# Reshaping a nanobody's interface with X polypeptide

A tyrosine on a helix of X polypeptide, from Escherichia coli, lies against two phenylalanines from separate loops of a nanobody. Around it, the target offers a mix of aromatic, aliphatic and polar side chains.

Target sequence: MKKWMLAICLMFINEICHATDCFDLAGRDYKIDPDLLRAISWKESRYRVNAIGINPVTGYGSGLMQVDSQHFNELARYGIKPEHLTTDPCMNIYTGAYYLAIAFKKWGVSWEAVGAYNAGFRKTERQNQRRLAYASDVYRIYTGIKSSKGIRIPATKKSLPEINSVQNN

Starting nanobody: QVQLQESGGGLVQPGGSLRLSCAASGGSFGFSIMSWVRQAPGEGREWVSSIRNIGGRTFYADSVKGRFTIARDNVKNTLYLLMDSLKSDDTAVYYCAKVEFGRGAKLELHWGQGTQVTVSS

Computed backbone of the complex, before any changes:
């Protein structure tokens, strides 16, 4: 195999590895369980890098973490363009983790804050129900991911345990 | 604390080439994006190109694609913009910028002081 062909193959392998690793890297950097980020990404896009989730009232979500189009003007000031969010899985994951970190700062590390990632912070009964439904779905996916890794979630009888309690197992 | 210092600007004829440099110091070791952003007289800032630190993936504005190349030297901690086939429309102050992720609920954005590029005959 010629050296330039091997280098091209390694560049593709590196790109794939970075996409796979970026949940772990973003989780490390933001101090968020990487499997929580994976669970959100599954819920939002079924891990589709180029996903567009159209909402005719609020705009659309982009990519793995469904970064909402309402954020695009802010993100552009940081050099993060909408096209990057559907073509670069690592950029998308880090951007999604940033907005989850905002929710955690605002409402504490909690499943209610996870619900706010999708349904926002508005204190109405409708939005409260949307946050709870979303968080319950993400929790179910999250426990599935942990089980597939042979990691036991502590035996609580509550529907939504504390997020940090599962990291030590 | 991130500090960014640009150099390499100057006067060049249309069709010419320049290499801009941005010496970086300080900062975190997490995920970051470095960018070139330019500002022509009387206009807003225009994003030109970006490179992320993990994997080195690059991005270009359509207006510079095929003419400009962004690169990073990890040993020198220096960002480059190689500008070829320069046009009068490329006349601007060119800023180096860095955004850092993983700093909690804040994106930390840092700017250099800028370097002037003038393309005229």
């Amino acid at each position: 195999m010629k050296k330039w062909m091997l280098a091209i193959c390694l560049m593709f392998i590196n790109e794939i590895c970075h996409a796979t690793d970026c949940f772990d890297l973003a989780g490390r950097d933001y101090k968020i369980d990487p499997d929580l980020l994976r669970a959100i990404s599954w819920k939002e896009s079924r891990y589709r890098v180029n996903a567009i989730g159209i909402n005719p009232v609020t705009g659309y979500g982009s990519g793995l973490m469904q970064v909402d189009s309402q954020h695009f003007n802010e993100l552009a000031r940081y050099g993060i363009k909408p096209e990057h969010l559907t073509t670069d899985p690592c950029m998308n994951i880090y951007t999604g983790a940033y907005y989850l970190a905002i929710a955690f700062k605002k409402w504490g590390v909690s499943w209610e804050a996870v619900g706010a990632y999708n349904a926002g912070f508005r204190k109405t009964e409708r939005q409260n129900q949307r946050r709870l439904a979303y968080a319950s779905d993400v929790y179910r996916i999250y426990t599935g991911i942990k089980s597939s890794k042979g990691i036991r979630i502590p035996a609580t009888k509550k529907s939504l345990p504390e997020i940090n309690s599962v990291q030590n197992n | 604390q991130v500090q960014l210092q640009e150099s390499g600007g100057g006067l060049v004829q249309p069709g010419g080439s320049l290499r801009l440099s941005c010496a970086a110091s300080g900062g975190s070791f997490g995920f970051s994006i470095m960018s070139w952003v330019r500002q022509a007289p009387g206009e807003g800032r225009e994003w030109v190109s970006s490179i992320r630190n993990i994997g080195g993936r690059t991005f270009y504005a359509d207006s510079v694609k095929g003419r400009f190349t962004i690169a990073r030297d990890n040993v020198k901690n220096t960002l480059y913009l190689l500008m070829d086939s320069l046009k009068s429309d490329d006349t601007a102050v060119y800023y180096c910028a860095k955004v850092e992720f993983g700093r909690g609920a804040k994106l930390e954005l840092h700017w250099g002081q800028g370097t002037q590029v003038t393309v005229s005959s």

That tyrosine is target Y94, and its partners are binder F31 and F101. Numbering runs sequentially along each chain, without an antibody scheme, and all mutations are in the binder. Every structure and effect on binding described here comes from computation rather than experiment.

## CDR2 beside target H18

Round 1 changes I to H at position 54, where the isoleucine rests against target H18. The mutation is predicted to impair binding and is dropped. The histidine meets target C90 instead, and its polar ring may suit this spot less well than a branched hydrocarbon.

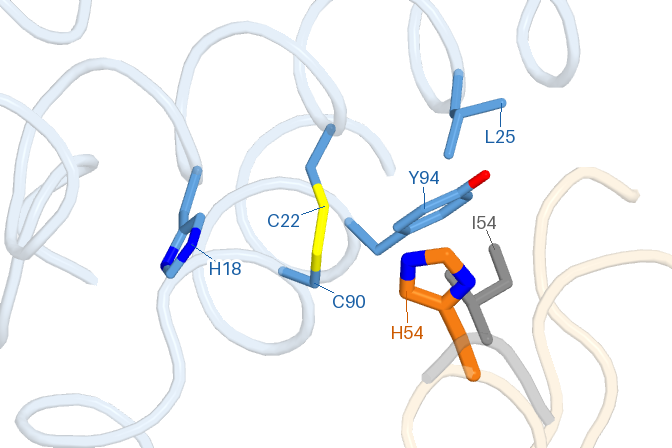
I to H at position 54, with the old side chain gray, the new one orange, and target residues including H18 and C90 blue. Here and below, any dashes link polar atoms that lie close in one sampled model; only those that persist from model to model count as bonds in the text.

## The aromatic surface around target Y94

Round 2 combines F to L at position 31, V to M at position 99 and F to L at position 101. In CDR1, F31 covers target C90, M91 and Y94. In CDR3, V99 touches target Y78, and F101 meets target Y30, I80 and Y94.

This variant is predicted to bind far worse, so the start remains the working design. The model cannot place it reliably, leaving no contacts to interpret. Losing two aromatic rings is a plausible cause, though the methionine could also contribute.

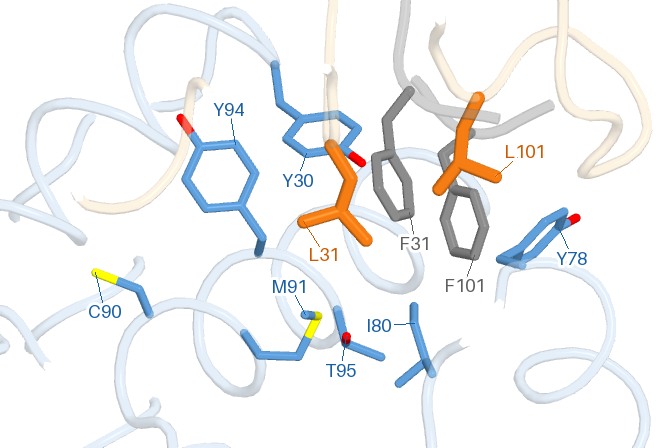
F to L at positions 31 and 101, near target Y30, I80, M91 and Y94.

Round 3 changes F to Y at position 101, G to L at position 102 and K to R at position 106. Next to the F101 contacts just described, the glycine backbone hydrogen-bonds to target Y30, and the lysine grazes target Y98.

The calculation favors the trio, and all three enter the working design. Binder Y101 lies against target I80, Y94, T95 and Y98 and hydrogen-bonds to T95, while binder L102 and R106 make only light contact. A hydroxyl that finds a partner amid ring packing could explain the gain, but this round cannot separate the mutations.

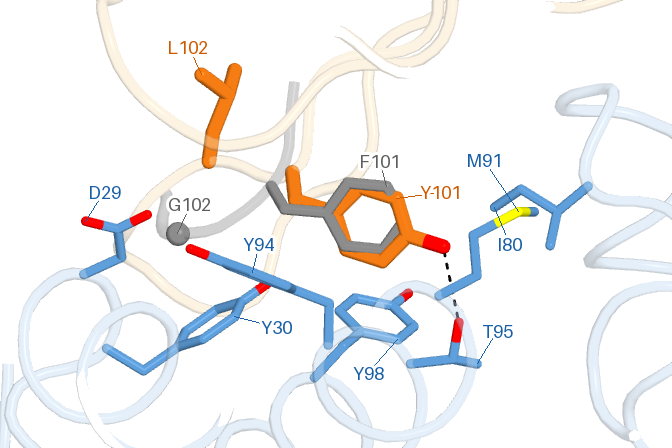
F to Y at position 101 and G to L at position 102, with target Y30, Y94, T95 and Y98.

## Target T87 and T95

Round 4 tries R to Q at position 57 in CDR2. The arginine hydrogen-bonds to the backbone of target T87 and leans on target D88. Binding is predicted to weaken, so arginine stays. Glutamine only brushes D88, suggesting that length or positive charge matters beside this acidic residue.

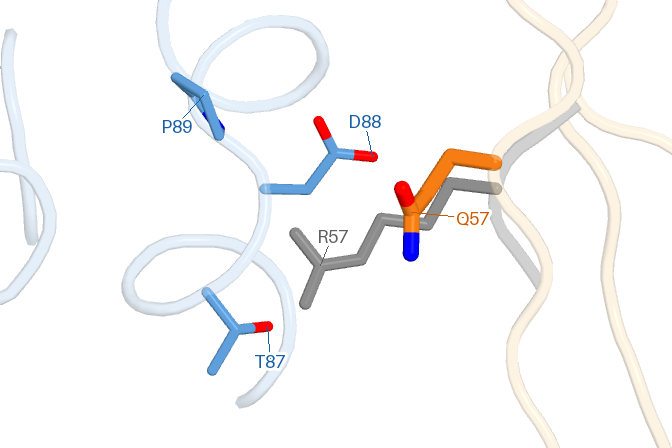
R to Q at position 57, beside target T87, D88 and P89.

Round 5 changes Y to F at position 101, removing the hydroxyl that bonds to target T95. The variant is predicted to bind more weakly, and tyrosine is kept. Phenylalanine contacts target Y30, I80, Y94 and Y98 but not T95, while binder F31 loses target C90 and M91. This single mutation isolates the hydroxyl, which probably both supplies a bond and positions the ring.

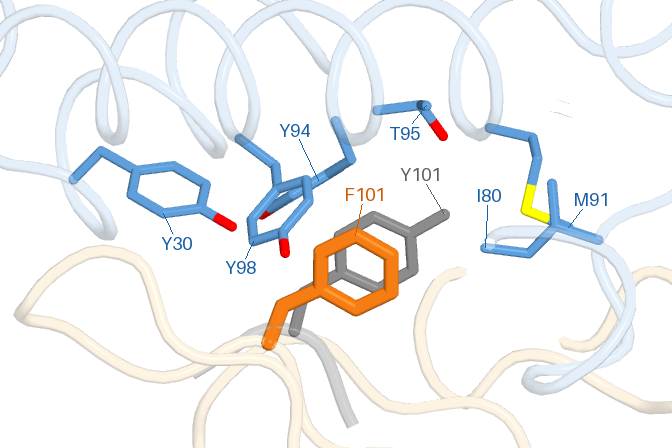
Y to F at position 101, among target I80, Y94, T95 and Y98.

## The flanks at target H84 and D29

Round 6 pairs I to L at position 54 with F to Q at position 59. The isoleucine now touches target L25 and Y94, and the phenylalanine spans target H84, D88 and M91.

The pair is disfavored by the calculation and set aside. Leucine keeps both partners and adds target C90, whereas glutamine hydrogen-bonds to target H84 but gives up the other two. One polar bond may not repay the loss of a broad ring, although neither mutation is tested alone.

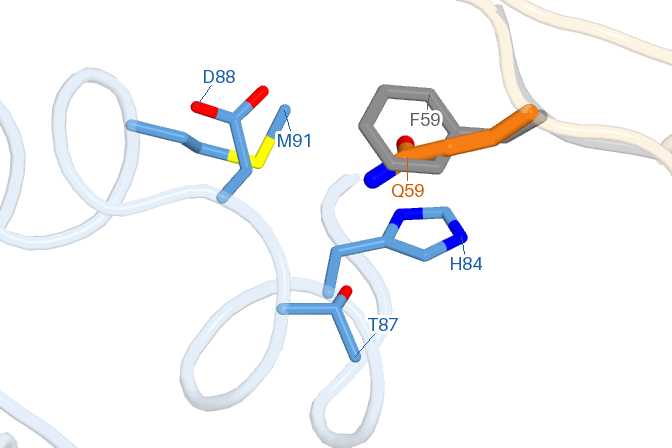
F to Q at position 59, with target H84, D88 and M91.

Round 7 changes F to S at position 29, G to R at position 30 and Y to F at position 101. Binder F29 has no lasting contact, G30 skims target D29, and Y101 bonds to target T95.

Together they are predicted to weaken binding, and none is retained. The serine finds no steady partner. The arginine forms a salt bridge with target D29 but approaches the positive target R28, which may offset that attraction, and the T95 bond is lost again.

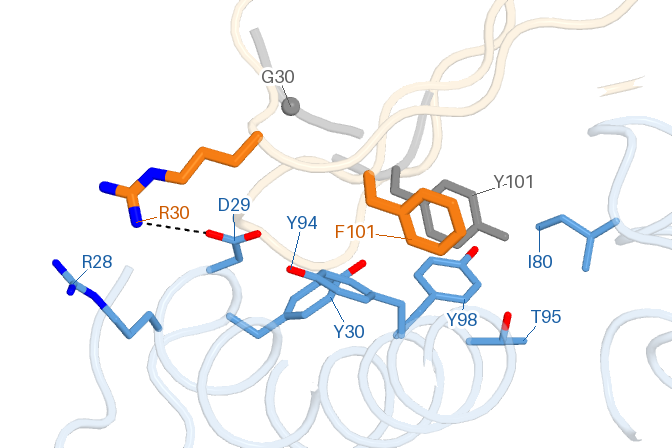
Y to F at position 101 and G to R at position 30, with target R28, D29, Y94 and T95.

## CDR3 along target Y78 and Y98

Round 8 makes L to I at position 107, where leucine contacts target Y78, I80 and Y98. The prediction is worse binding, so leucine remains. Isoleucine holds both tyrosines but misses I80, perhaps because branching nearer the backbone alters its reach.

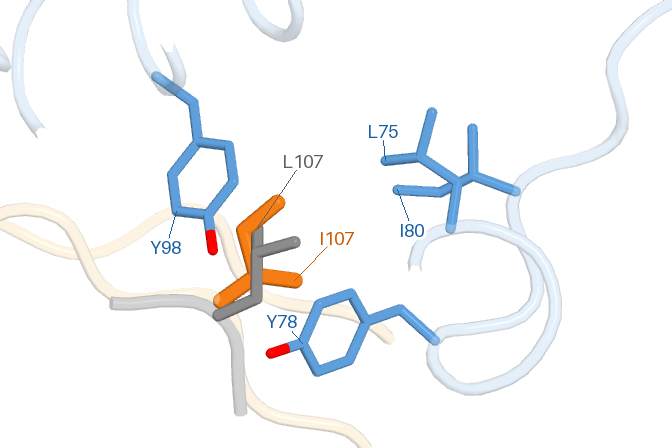
L to I at position 107, with target Y78, I80 and Y98.

Round 9 joins Y to S at position 101 with L to F at position 102. The tyrosine nestles among target I80, Y94, T95 and Y98, while the leucine just reaches target Y30. The mutations are predicted to impair binding severely and are discarded. No dependable bound arrangement emerges, but serine is probably too small to replace the ring.

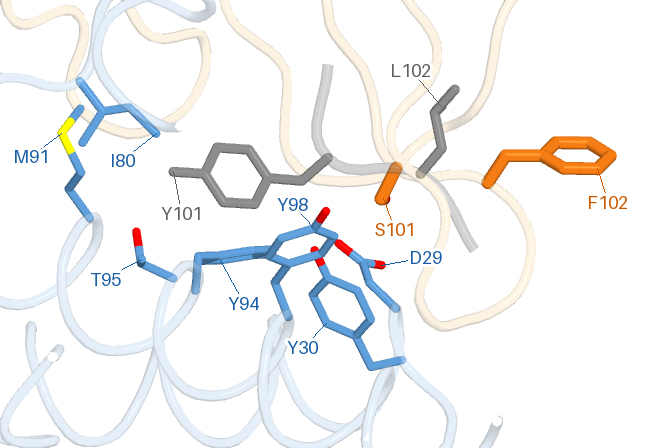
Y to S at position 101 and L to F at position 102, near target Y30, Y94 and T95.

Round 10 changes Y to F at position 101 and R to K at position 106. The tyrosine bonds to target T95, and the arginine lightly touches target Y30 and Y98.

Predicted binding is much weaker, and the working design stands. The T95 bond disappears, and lysine grazes only Y98. The penalty exceeds that of round 5, hinting that arginine helps, though its sparse contacts do not show how.

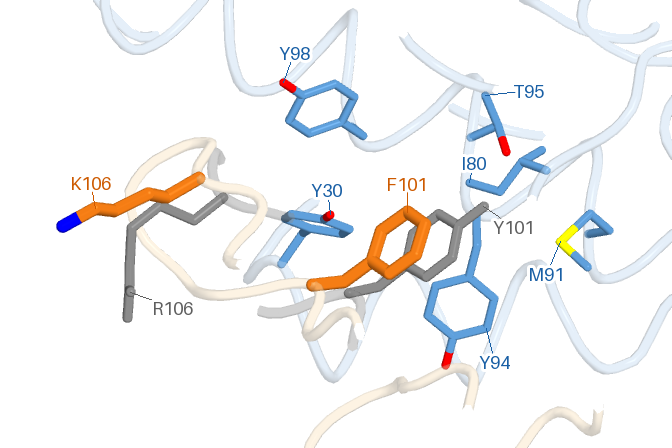
Y to F at position 101 and R to K at position 106, with target Y30, T95 and Y98.

## CDR2 facing target D88

Round 11 introduces R to T at position 52. The arginine touches target C90 and forms a salt bridge with target D88. This mutation is predicted to improve binding and is carried forward.

Threonine makes only glancing contact with target D88 and M91, so the contacts do not explain the gain. Possibly the cost of confining and desolvating a long, charged side chain outweighs its salt bridge.

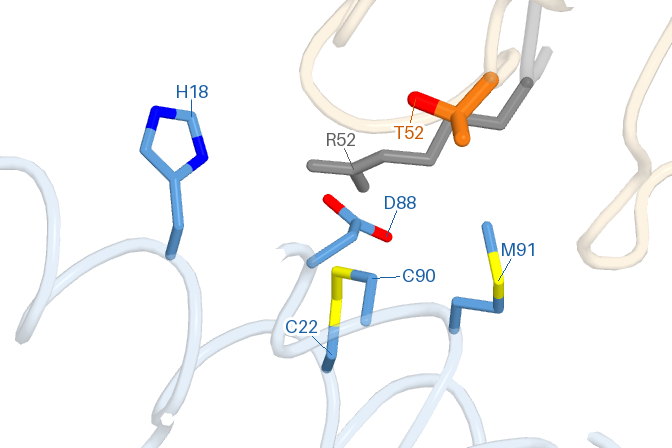
R to T at position 52, near target D88, C90 and M91.

## The CDR3 tip

Round 12 changes L to I at position 102 and A to P at position 105. The leucine brushes target Y30, and the alanine sits on target A101 and I102. Predicted binding is essentially unchanged, and neither is adopted. Isoleucine still brushes Y30, while proline adds target Y30, Y98 and K105. Packing lost elsewhere, at target I80 and Y94, may cancel those additions.

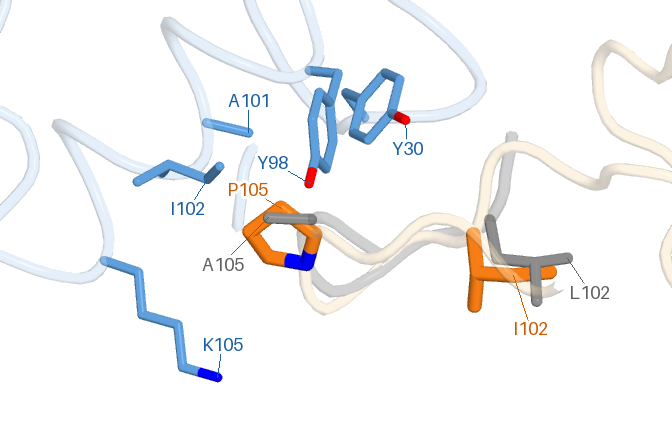
A to P at position 105 and L to I at position 102, with target Y30, Y98, A101, I102 and K105.

## Around target C90 and Y94

Round 13 combines G to L at position 55 with R to P at position 103. The glycine has no stable partner, and the arginine lies near the similarly charged target K31.

The variant is predicted to bind slightly more tightly and becomes the working design. Leucine reaches target H18, D88, P89 and C90, proline skims target D29, and binder T52 now hydrogen-bonds to D88. Added packing, reduced repulsion or both could account for the small gain.

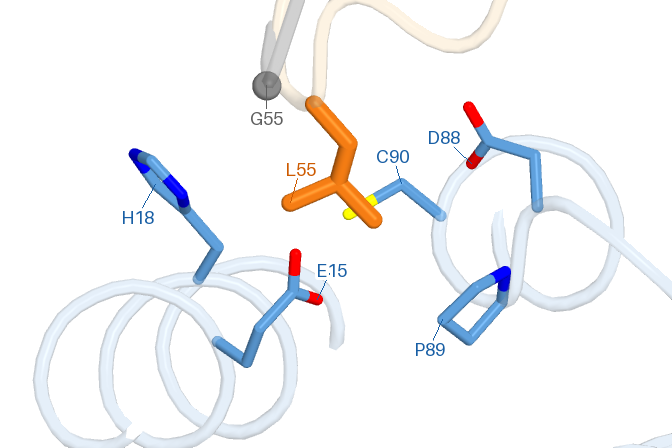
G to L at position 55, with target H18, D88, P89 and C90.

Round 14 changes F to S at position 31 and Y to I at position 101. The phenylalanine covers target C90, M91 and Y94, and the tyrosine meets target I80, Y94, T95 and Y98.

The calculation strongly disfavors the pair, so both rings stay. Serine retains only Y94, and isoleucine contacts target Y30, I80 and M91. As in round 2, smaller side chains seem unable to cover this surface.

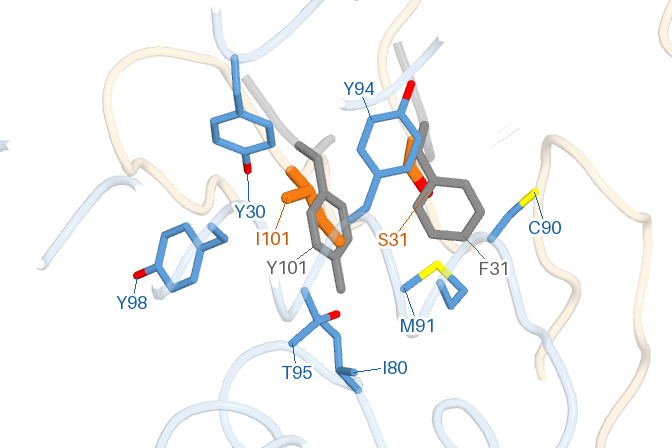
Y to I at position 101 and F to S at position 31, with target I80, M91, Y94 and T95.

Round 15 makes I to K at position 54, V to L at position 99 and R to Y at position 106. Beforehand, isoleucine touches target C90 and Y94, valine touches target Y78, and arginine grazes target Y30 and Y98.

The combination is predicted to bind worse and is not kept. Lysine trades target Y94 for L25, leucine adds target I80, and tyrosine hydrogen-bonds to target K105. Placing a charge on a largely nonpolar patch may outweigh the new contacts, but the individual effects are unresolved.

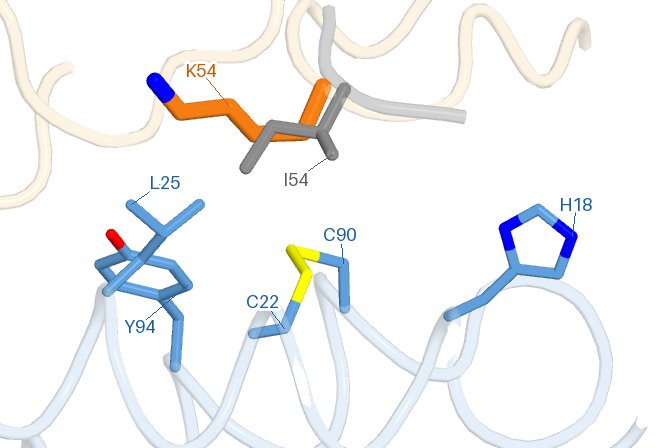
I to K at position 54, near target L25, C90 and Y94.

## The whole interface

The best design is the one from round 13, which is predicted to bind far better than the start. It carries T52, L55, Y101, L102, P103 and R106.

Final nanobody: QVQLQESGGGLVQPGGSLRLSCAASGGSFGFSIMSWVRQAPGEGREWVSSITNILGRTFYADSVKGRFTIARDNVKNTLYLLMDSLKSDDTAVYYCAKVEYLPGARLELHWGQGTQVTVSS

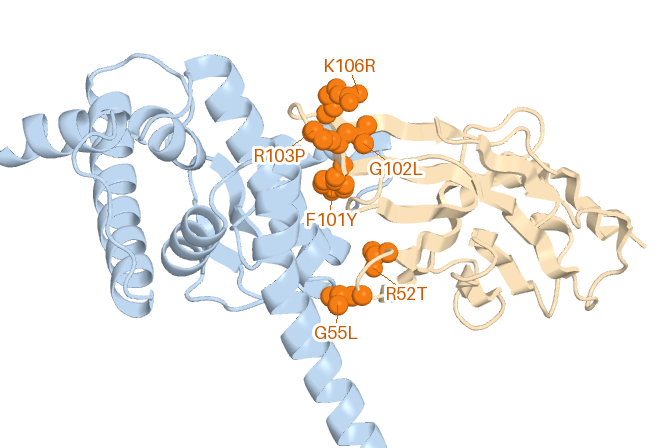
The final complex, with the target pale blue, the binder pale orange and the side chains that differ from the start as orange spheres.

The predictions favor an aromatic center: binder F31 over target C90, M91 and Y94, and binder Y101 packed against Y94 with its hydroxyl bonded to target T95. Binder V99, L107 and L109 supply aliphatic contacts to target Y78, while binder W47 and F59 lay rings against target H84.

In CDR2, they favor isoleucine at 54, a small threonine at 52 beside target D88, and arginine at 57, which in the final model forms a salt bridge with target E15. Leucine at 55 and proline at 103 are slightly favored as a pair.

The calculations argue against shrinking the central rings, removing the hydroxyl at 101 or shifting the branch at 107. More tentatively, they discourage polar side chains at 54 and positive charges near target R28 or K31.